The target was lipid A 3-O-deacylase (PagL) from Rhodobacterales.

Target sequence: MKKLRTLFALFSLATVSATAGVADPDRAWISLGSAHISDKDFEQINPGLFLTWEGEHLGYTVGAFRNSYGGFSTAATVGAPLIYKDDFELSLFTGLATYPGYADRFRFSQGDIVAIAGASLRYKNVFTQLFPGNGNSVKLTASFGVTFDLGESPKH

Starting minibinder sequence: HLSTREQLRELRSGLRDALRDVEEHPRGPNAALVAEKSREAIAIASAAVGDGDATEAELRDSLGRVLHTAVIIMFLVGVDEAYAPN

Backbone model:
Amino acid sequence: MKKLRTLFALFSLATVSATAGVADPDRAWISLGSAHISDKDFEQINPGLFLTWEGEHLGYTVGAFRNSYGGFSTAATVGAPLIYKDDFELSLFTGLATYPGYADRFRFSQGDIVAIAGASLRYKNVFTQLFPGNGNSVKLTASFGVTFDLGESPKH
Amino acid sequence: HLSTREQLRELRSGLRDALRDVEEHPRGPNAALVAEKSREAIAIASAAVGDGDATEAELRDSLGRVLHTAVIIMFLVGVDEAYAPN
Repeated sequence: MKKLRTLFALFSLATVSATAGVADPDRAWISLGSAHISDKDFEQINPGLFLTWEGEHLGYTVGAFRNSYGGFSTAATVGAPLIYKDDFELSLFTGLATYPGYADRFRFSQGDIVAIAGASLRYKNVFTQLFPGNGNSVKLTASFGVTFDLGESPKH
Repeated sequence: HLSTREQLRELRSGLRDALRDVEEHPRGPNAALVAEKSREAIAIASAAVGDGDATEAELRDSLGRVLHTAVIIMFLVGVDEAYAPN
């Protein structure tokens, strides 16, 4: 209860801070797949598209993807960059995702909505995201894909 | 419609509650770090709220710094909860 209230308060205030809904996004991410440390099998082909708007202290990301249960999911997250170094970025993120029909597989969920957190590592145009376990059979999830700066970024 | 100063007050209040909870009921290997980051965020928010000369730009910068730390806190709590027994 307290953790869910804190997450909603964080999201509300971050949304007010980022209310540039007509602004062009700064980065796109194309997720491709995932790997799970689990006793159970999961869908490992997870195409998805995410768009990020970068502010001074935070990044705001929304997207849609094929989840590890084979269903359709959406997500909205707030990211806190920790390291920028050459072409490398490490960020932590938290937010909400929809998992229709599967949200009860997650410890922090209500209805079809799941609270999520993780770490994002990017080097140039490739990325991985690490998610802690779901409090059940999944011990760790790693997702991966490609990413592009949508501004006047140089190409390699 | 909350002003930026009012938003900082609300975050400070929530962070104080979270700090009290983690100090009274530490649960997981990150509890000490959660407390440390909570105190850091509270200090930033308190300094901003109490600065009568702060501009809106300065208040928004402080809000961003508090939220950045709050994301770190939520991540650490999330890790501890994901691996908590039952």

All structures and outcomes described here were predicted rather than measured, and real binding may differ.

Trial 1 introduced A18F/R27E/M74I into the starting design, and predicted binding was stronger. In the binder's helix 1, Phe18 reached target Lys3 and Leu7, where alanine had made no lasting contact. The binder's loop residue Arg27 had placed a positive charge beside target Lys3, whereas Glu27 formed a salt bridge with it. In helix 3, Ile74 kept methionine's contacts with target Leu7 and Thr94 and added Phe8 and Phe11. No single substitution could take the credit, and all three were carried forward as the reference, the design against which trials were compared.

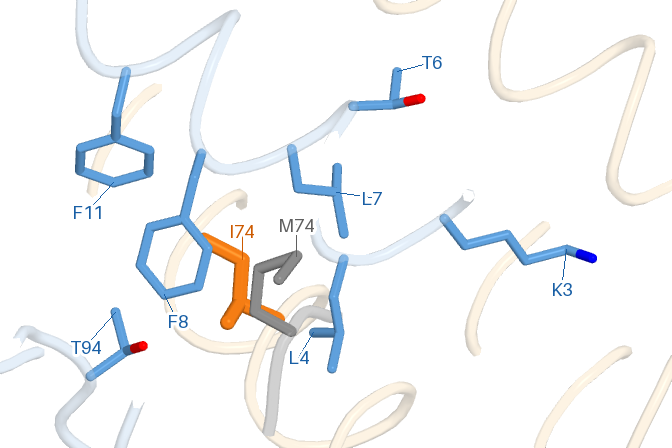
M74I, with the old side chain in gray, the new one in orange, and target residues including Leu7, Phe8, Phe11 and Thr94 in blue. Only one of the repeated predictions is pictured each time, with dashes for its possible hydrogen bonds; a bond that most other predictions lack is treated as absent in the text.

With G14W in trial 2, computed binding went down sharply. Gly14 in helix 1 had only grazed target Leu10, and tryptophan found no steady partner. Binder Asp21 also lost its salt bridge to target Lys3, and binder Val77 its contact with target Leu7. The bulky ring may have disturbed the fit against the target's N-terminal helix.

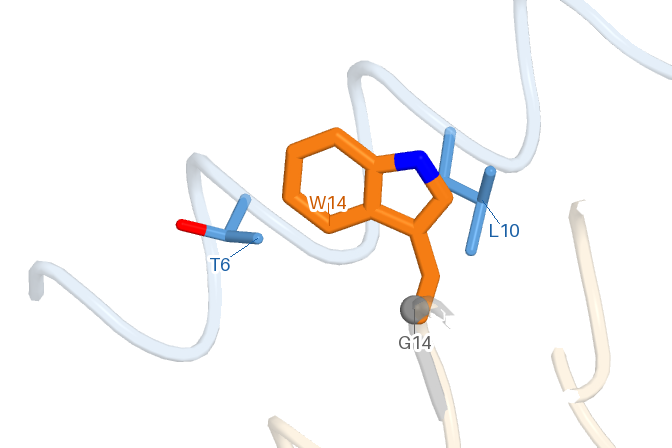
G14W, shown with target Thr6 and Leu10.

R65N, in trial 3, was predicted to be neutral. Arg65 in helix 3 had rested against target His57, and the shorter asparagine hydrogen-bonded to that same loop residue, while binder His68 lost contact with it. One way of engaging the histidine seemed about as good as another, and the reference kept Arg65.

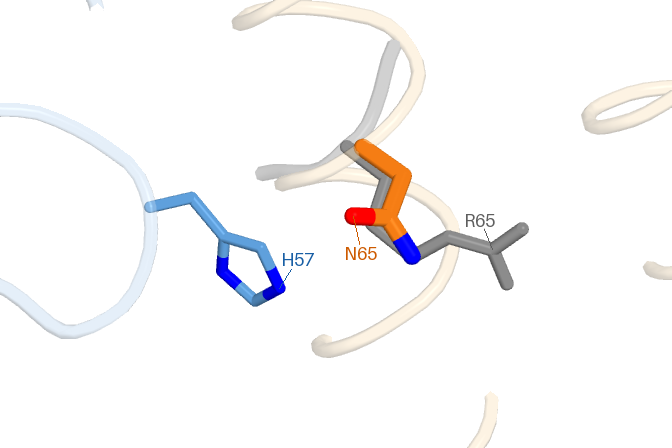
R65N beside target His57.

Trial 4 combined E10V/D61K/I74H and came out far behind in the prediction. The binder could not be placed reliably, so there were no new contacts to interpret. In the reference, binder Glu10 had only brushed target Leu13, but Asp61 had hydrogen-bonded to target His57, and Ile74 had sat among target Leu7, Phe8, Phe11 and Thr94. Replacing the aspartate or putting a polar ring into that largely hydrophobic patch could each have been costly.

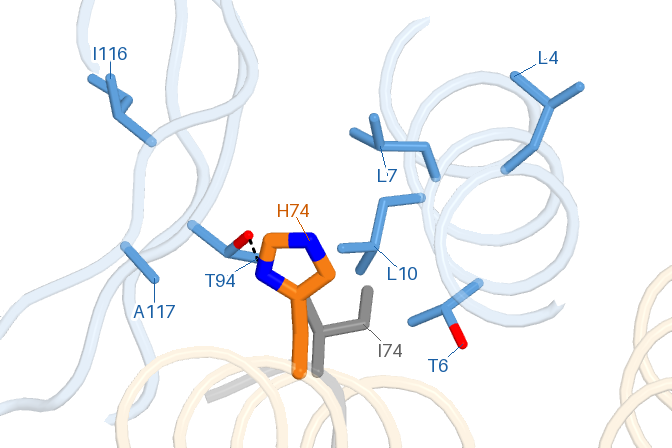
I74H, with target residues including Leu4, Leu7, Leu10 and Thr94.

Predicted affinity decreased steeply in trial 5, which tested E27K. The binder loop's salt bridge to target Lys3 gave way to a glancing contact, and binder Asp21 lost its bridge to the same lysine. Binder Ala70 and Ile73 also parted from target Phe11 and Leu7, respectively. Repulsion between the two lysines probably unsettled this end of the interface.

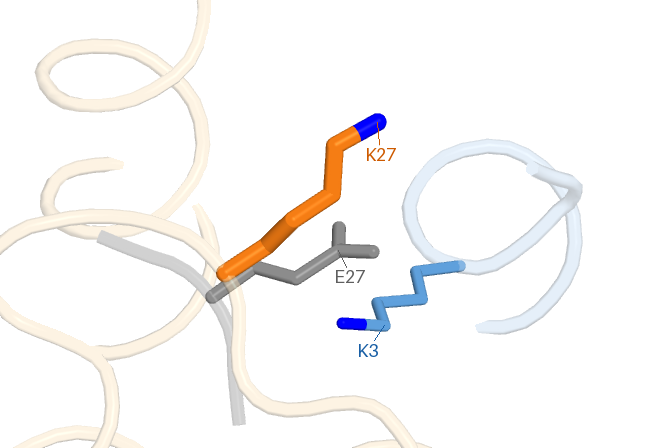
E27K near target Lys3.

In trial 6, D61L was predicted to be strongly deleterious, and again no reliable binding arrangement emerged. Asp61 in helix 3 had lain near the like-charged target Glu56, so removing its charge might have looked attractive. However, a leucine side chain cannot hydrogen-bond to target His57. Together with the design containing D61K, this suggested that the aspartate helped to anchor the helix.

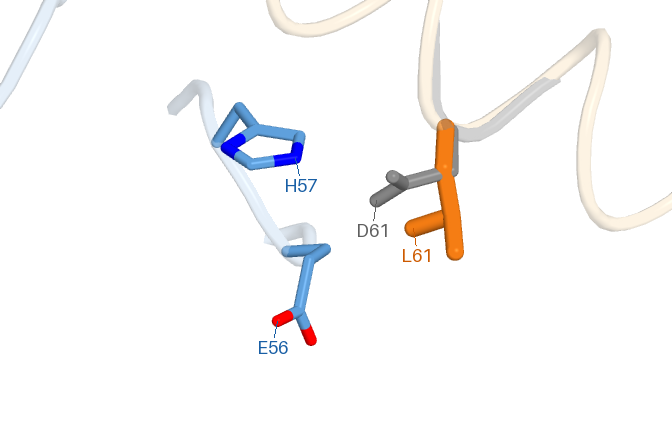
D61L, shown with target Glu56 and His57.

Trial 7 enlarged three side chains in helix 3 through F75W/V79L/A82Y, and predicted binding was much weaker. Trp75 kept phenylalanine's contacts with target Leu92 and Gly118, adding Ala117 and a hydrogen bond to the Gly118 backbone. Leu79 stayed against target Pro132, and Tyr82 extended from that proline to target Arg107, Phe108 and Gly135. Meanwhile, binder Val71 lost target Phe93 and Thr94, and binder Ile72 lost target Leu92. The added bulk may have levered the middle of the helix off the target's strands.

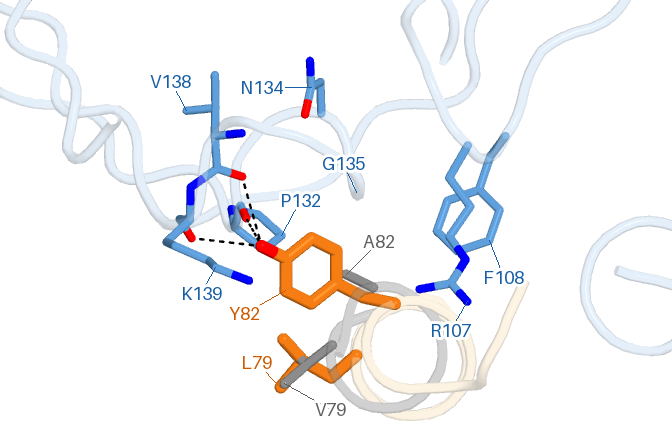
A82Y and V79L, with target residues including Arg107, Phe108, Pro132 and Gly135.

Q7L followed in trial 8, and computed binding went down. Near the start of helix 1, glutamine had lightly touched target Ala14, whereas leucine lay against target Ser17. Binder Leu11 lost its contact with target Leu10, as did binder Ala70 with target Phe11. A leucine beside a small polar residue was apparently poor compensation for that hydrophobic packing.

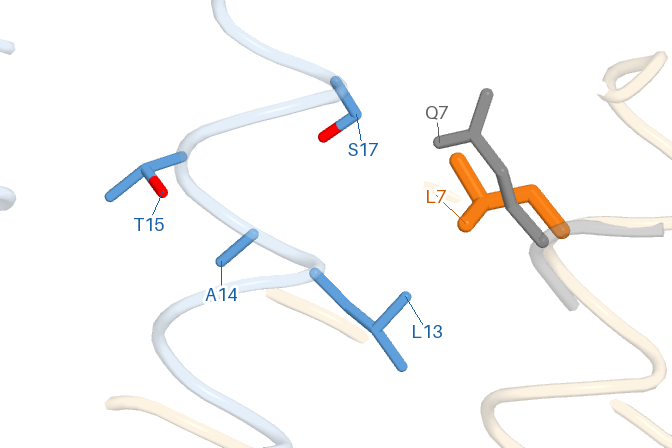
Q7L alongside target Leu13, Ala14, Thr15 and Ser17.

Trial 9, E10W/G64H/G78M, left predicted affinity essentially unchanged. All three positions had previously made only marginal contact. Binder Trp10 now leaned on target Leu13, His64 met target His57 and Leu58, and Met78 spanned target Leu4 and the strand from Ala115 to Ala117. Binder Asp61 lost its backbone hydrogen bond to target His57, which may have offset the extra packing. None of these substitutions was kept.

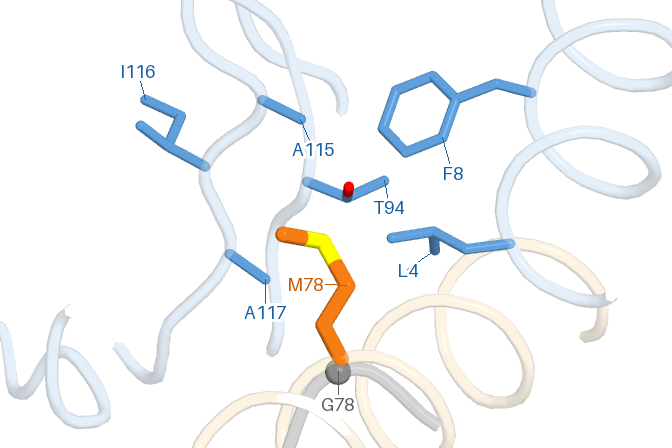
G78M, with target residues including Leu4, Ala115, Ile116 and Ala117.

L67Y/G78V/E81V, all in helix 3, came out behind in the prediction for trial 10. Tyr67 gained a hydrogen bond to the backbone of target Ala14 but gave up leucine's contact with target Leu58. Val78 reached target Ala115 through Ala117. Binder Glu81 had hydrogen-bonded to target Met1 and Arg107 and touched Leu4 and Phe108, and of these partners valine retained only Phe108. Those losses, along with binder Val71 leaving target Phe93 and Thr94, plausibly outweighed the gains.

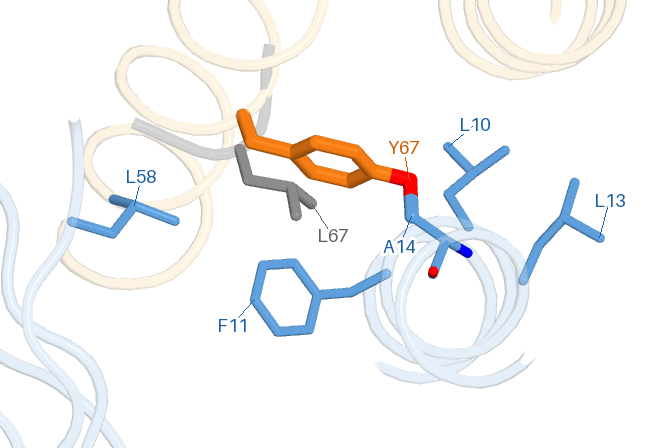
L67Y, with target residues including Phe11, Ala14 and Leu58.

Trial 11 made the single substitution E81W, and predicted binding was weaker. Tryptophan kept the links to target Arg107 and Phe108 and reached Leu7, but it lost target Leu4 and Met1, including the hydrogen bond to the Met1 backbone. Binder Asp21 and Val22 also disengaged from target Lys3. Glutamate appeared better suited than a large ring to holding the target's N-terminus.

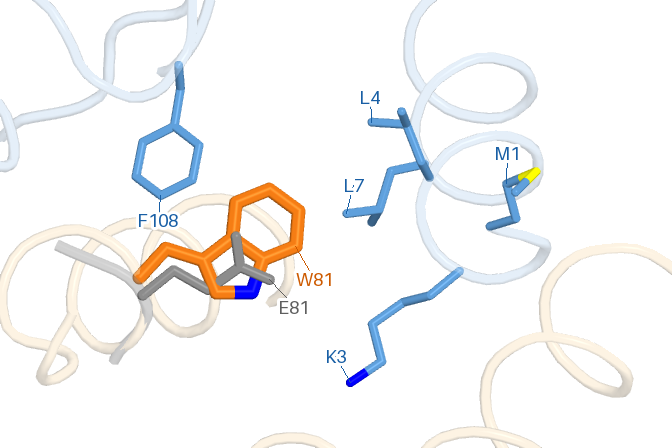
E81W, shown with target Met1, Lys3, Leu4, Leu7 and Phe108.

For E10V/L67N/E81F in trial 12, predicted affinity decreased. Binder Val10 made fuller contact with target Leu13, while Asn67 exchanged leucine's packing against target Phe11, Ala14 and Leu58 for a hydrogen bond to Ser17. Phe81 still touched target Met1 but could not replace glutamate's hydrogen bond, and binder Phe18 came away from target Lys3 and Leu7. Either helix 3 substitution might have explained the decline.

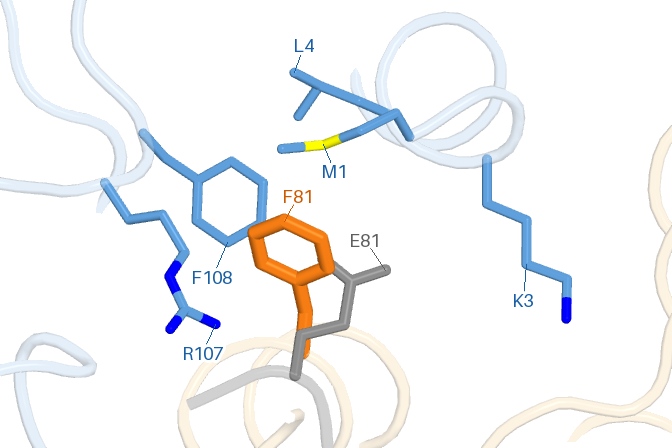
E81F, with target residues including Met1, Arg107 and Phe108.

Trial 13 tested D21N/A82L/A84L, which was predicted to be highly deleterious. The uncharged Asn21 in helix 1 lost the salt bridge to target Lys3. Near the binder's C-terminus, Leu82 met target Phe108, Ala115 and Ile116 instead of Pro132, and Leu84 met target Ile116 and Phe131 instead of skimming Arg107. The binder shifted on the target, also breaking the link from Glu27 to target Lys3 and that from Glu81 to target Arg107. The new hydrophobic contacts seemed to come at the expense of the polar ones.

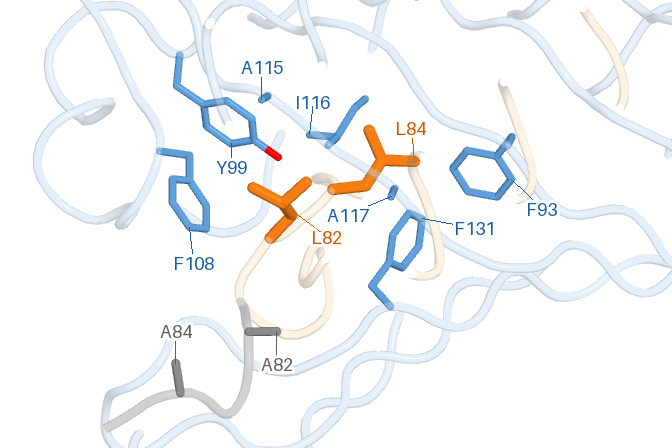
A82L and A84L, with the old binder laid onto the new pose and target residues including Phe108, Ala115, Ile116 and Phe131.

In trial 14, I74L swapped one isomer for another, and computed binding went down. Isoleucine had joined target Leu7, Phe8 and Phe11 in the helix to Thr94 in a strand, but leucine touched only Thr94. Both of the binder's salt bridges to target Lys3 disappeared as well. Since the two side chains are similarly hydrophobic, shape was the likely cause, with isoleucine branching closer to the backbone.

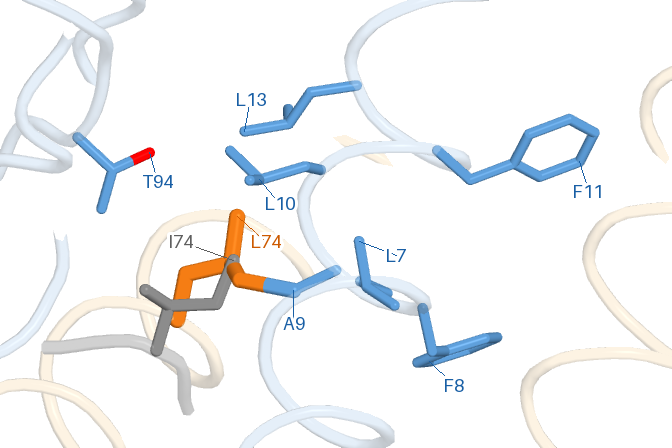
I74L, with target residues including Leu7, Phe8, Phe11 and Thr94.

With G78Y in trial 15, predicted affinity increased greatly. Gly78 in helix 3 had scarcely reached target Leu4. Tyrosine fitted among target Leu4, Phe108, Ala115, Ile116, Ala117 and Pro132 and hydrogen-bonded to the Ala115 backbone, without costing contacts elsewhere. Its ring apparently filled a vacant hydrophobic pocket that also offered a partner for the hydroxyl. Methionine and valine, tried only alongside other substitutions, had missed that bond as well as target Phe108 and Pro132. This design became the reference.

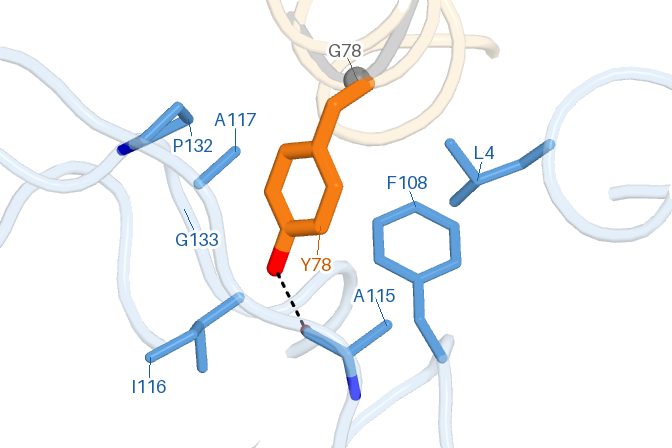
G78Y, with target residues including Leu4, Phe108, Ala115, Ile116, Ala117 and Pro132.

Trial 16, E10K/E27Q/R65H, came out about level with the new reference in the prediction and was not retained. Binder position 10 remained peripheral, and His65 lay against target His57 as arginine had. Gln27 lost the salt bridge to target Lys3 with little apparent penalty. Set beside E27K, this suggested that avoiding a positive charge mattered more than keeping the bridge, although Tyr78 or the accompanying substitutions could have masked a cost.

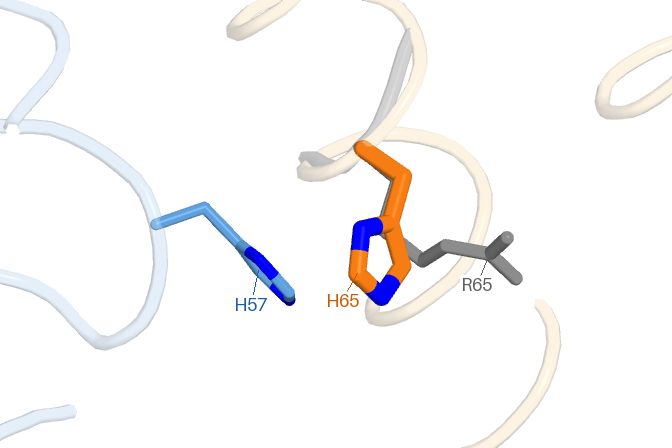
R65H beside target His57.

I74T was predicted to be neutral in trial 17. Threonine preserved isoleucine's contacts with target Leu7, Phe8 and Thr94, with small gains and losses elsewhere. Both residues branch at the beta carbon, unlike leucine, which supported the inference that shape mattered more here than hydrophobicity alone, though leucine had been tested without Tyr78. The reference kept Ile74.

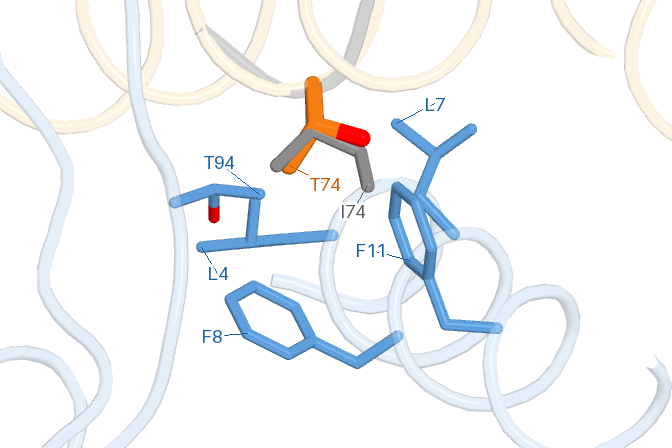
I74T, shown with target Leu4, Leu7, Phe8, Phe11 and Thr94.

Trial 18 brought together V22Y/V71W/E81I, and predicted binding was far weaker. Binder Val71 had sat on the target's strands against Val78, Ala80, Leu92, Phe93 and Thr94. Tryptophan kept only Val78 and Thr94 of these, reaching instead to target Phe8, Phe11, Thr15 and Leu58. Binder Ile81 lost target Met1, Tyr22 held target Lys3 more loosely than valine had, and binder Phe18 and Asp21 let go of that lysine. An oversized residue in the centre may have pried the interface apart, but its effect was not isolated.

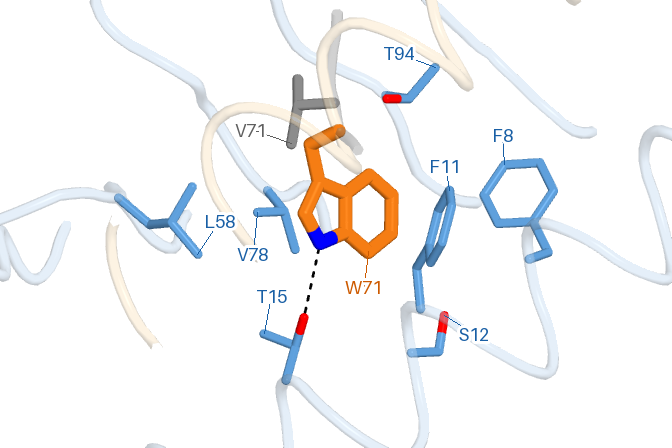
V71W, with target residues including Phe8, Phe11, Thr15, Leu58, Val78 and Thr94.

The best design overall came from trial 15 and carried A18F/R27E/M74I/G78Y. It came out far ahead of the starting design in the prediction, with a confidently modelled interface.

Final sequence: HLSTREQLRELRSGLRDFLRDVEEHPEGPNAALVAEKSREAIAIASAAVGDGDATEAELRDSLGRVLHTAVIIIFLVYVDEAYAPN

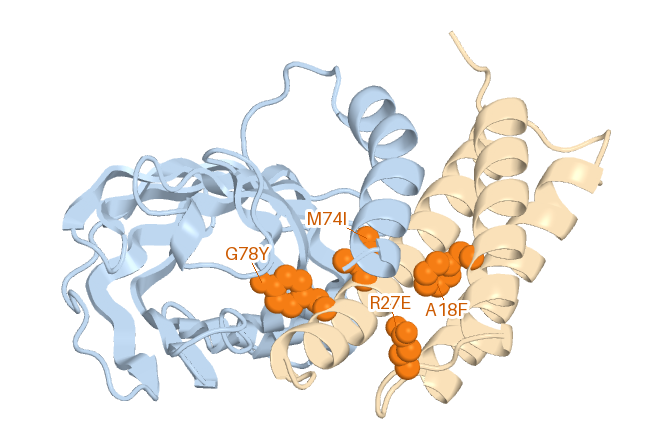
The final complex, with the target in pale blue, the binder in pale orange and the side chains of A18F/R27E/M74I/G78Y as orange spheres.

The predictions favored a binder whose helix 3 lay closely against both the target's strands and its N-terminal helix. Binder Leu67, Val71, Ile72 and Phe75 supplied hydrophobic packing, and position 74 appeared to suit a beta-branched residue, either isoleucine or threonine. The clearest single gain came from tyrosine at 78, which combined pocket filling with a hydrogen bond to the target backbone. Polar residues flanked this core, with binder Asp61 at target His57 and binder Glu81 at target Met1 and Arg107. Around target Lys3, the favored binder had an aromatic Phe18, an acidic Asp21 and an acidic or neutral residue at 27. Binder positions 10 and 65 tolerated varied side chains.

The predictions disfavored a positive charge at binder position 27, tryptophan at 14, leucine at 7 or 74, and hydrophobic replacements for Asp61 or Glu81. Extra bulk at 71, 75 and 82 also looked risky, though it was tested only in combinations. Added contacts were favored where they filled available space and left the central packing and the polar anchors in place.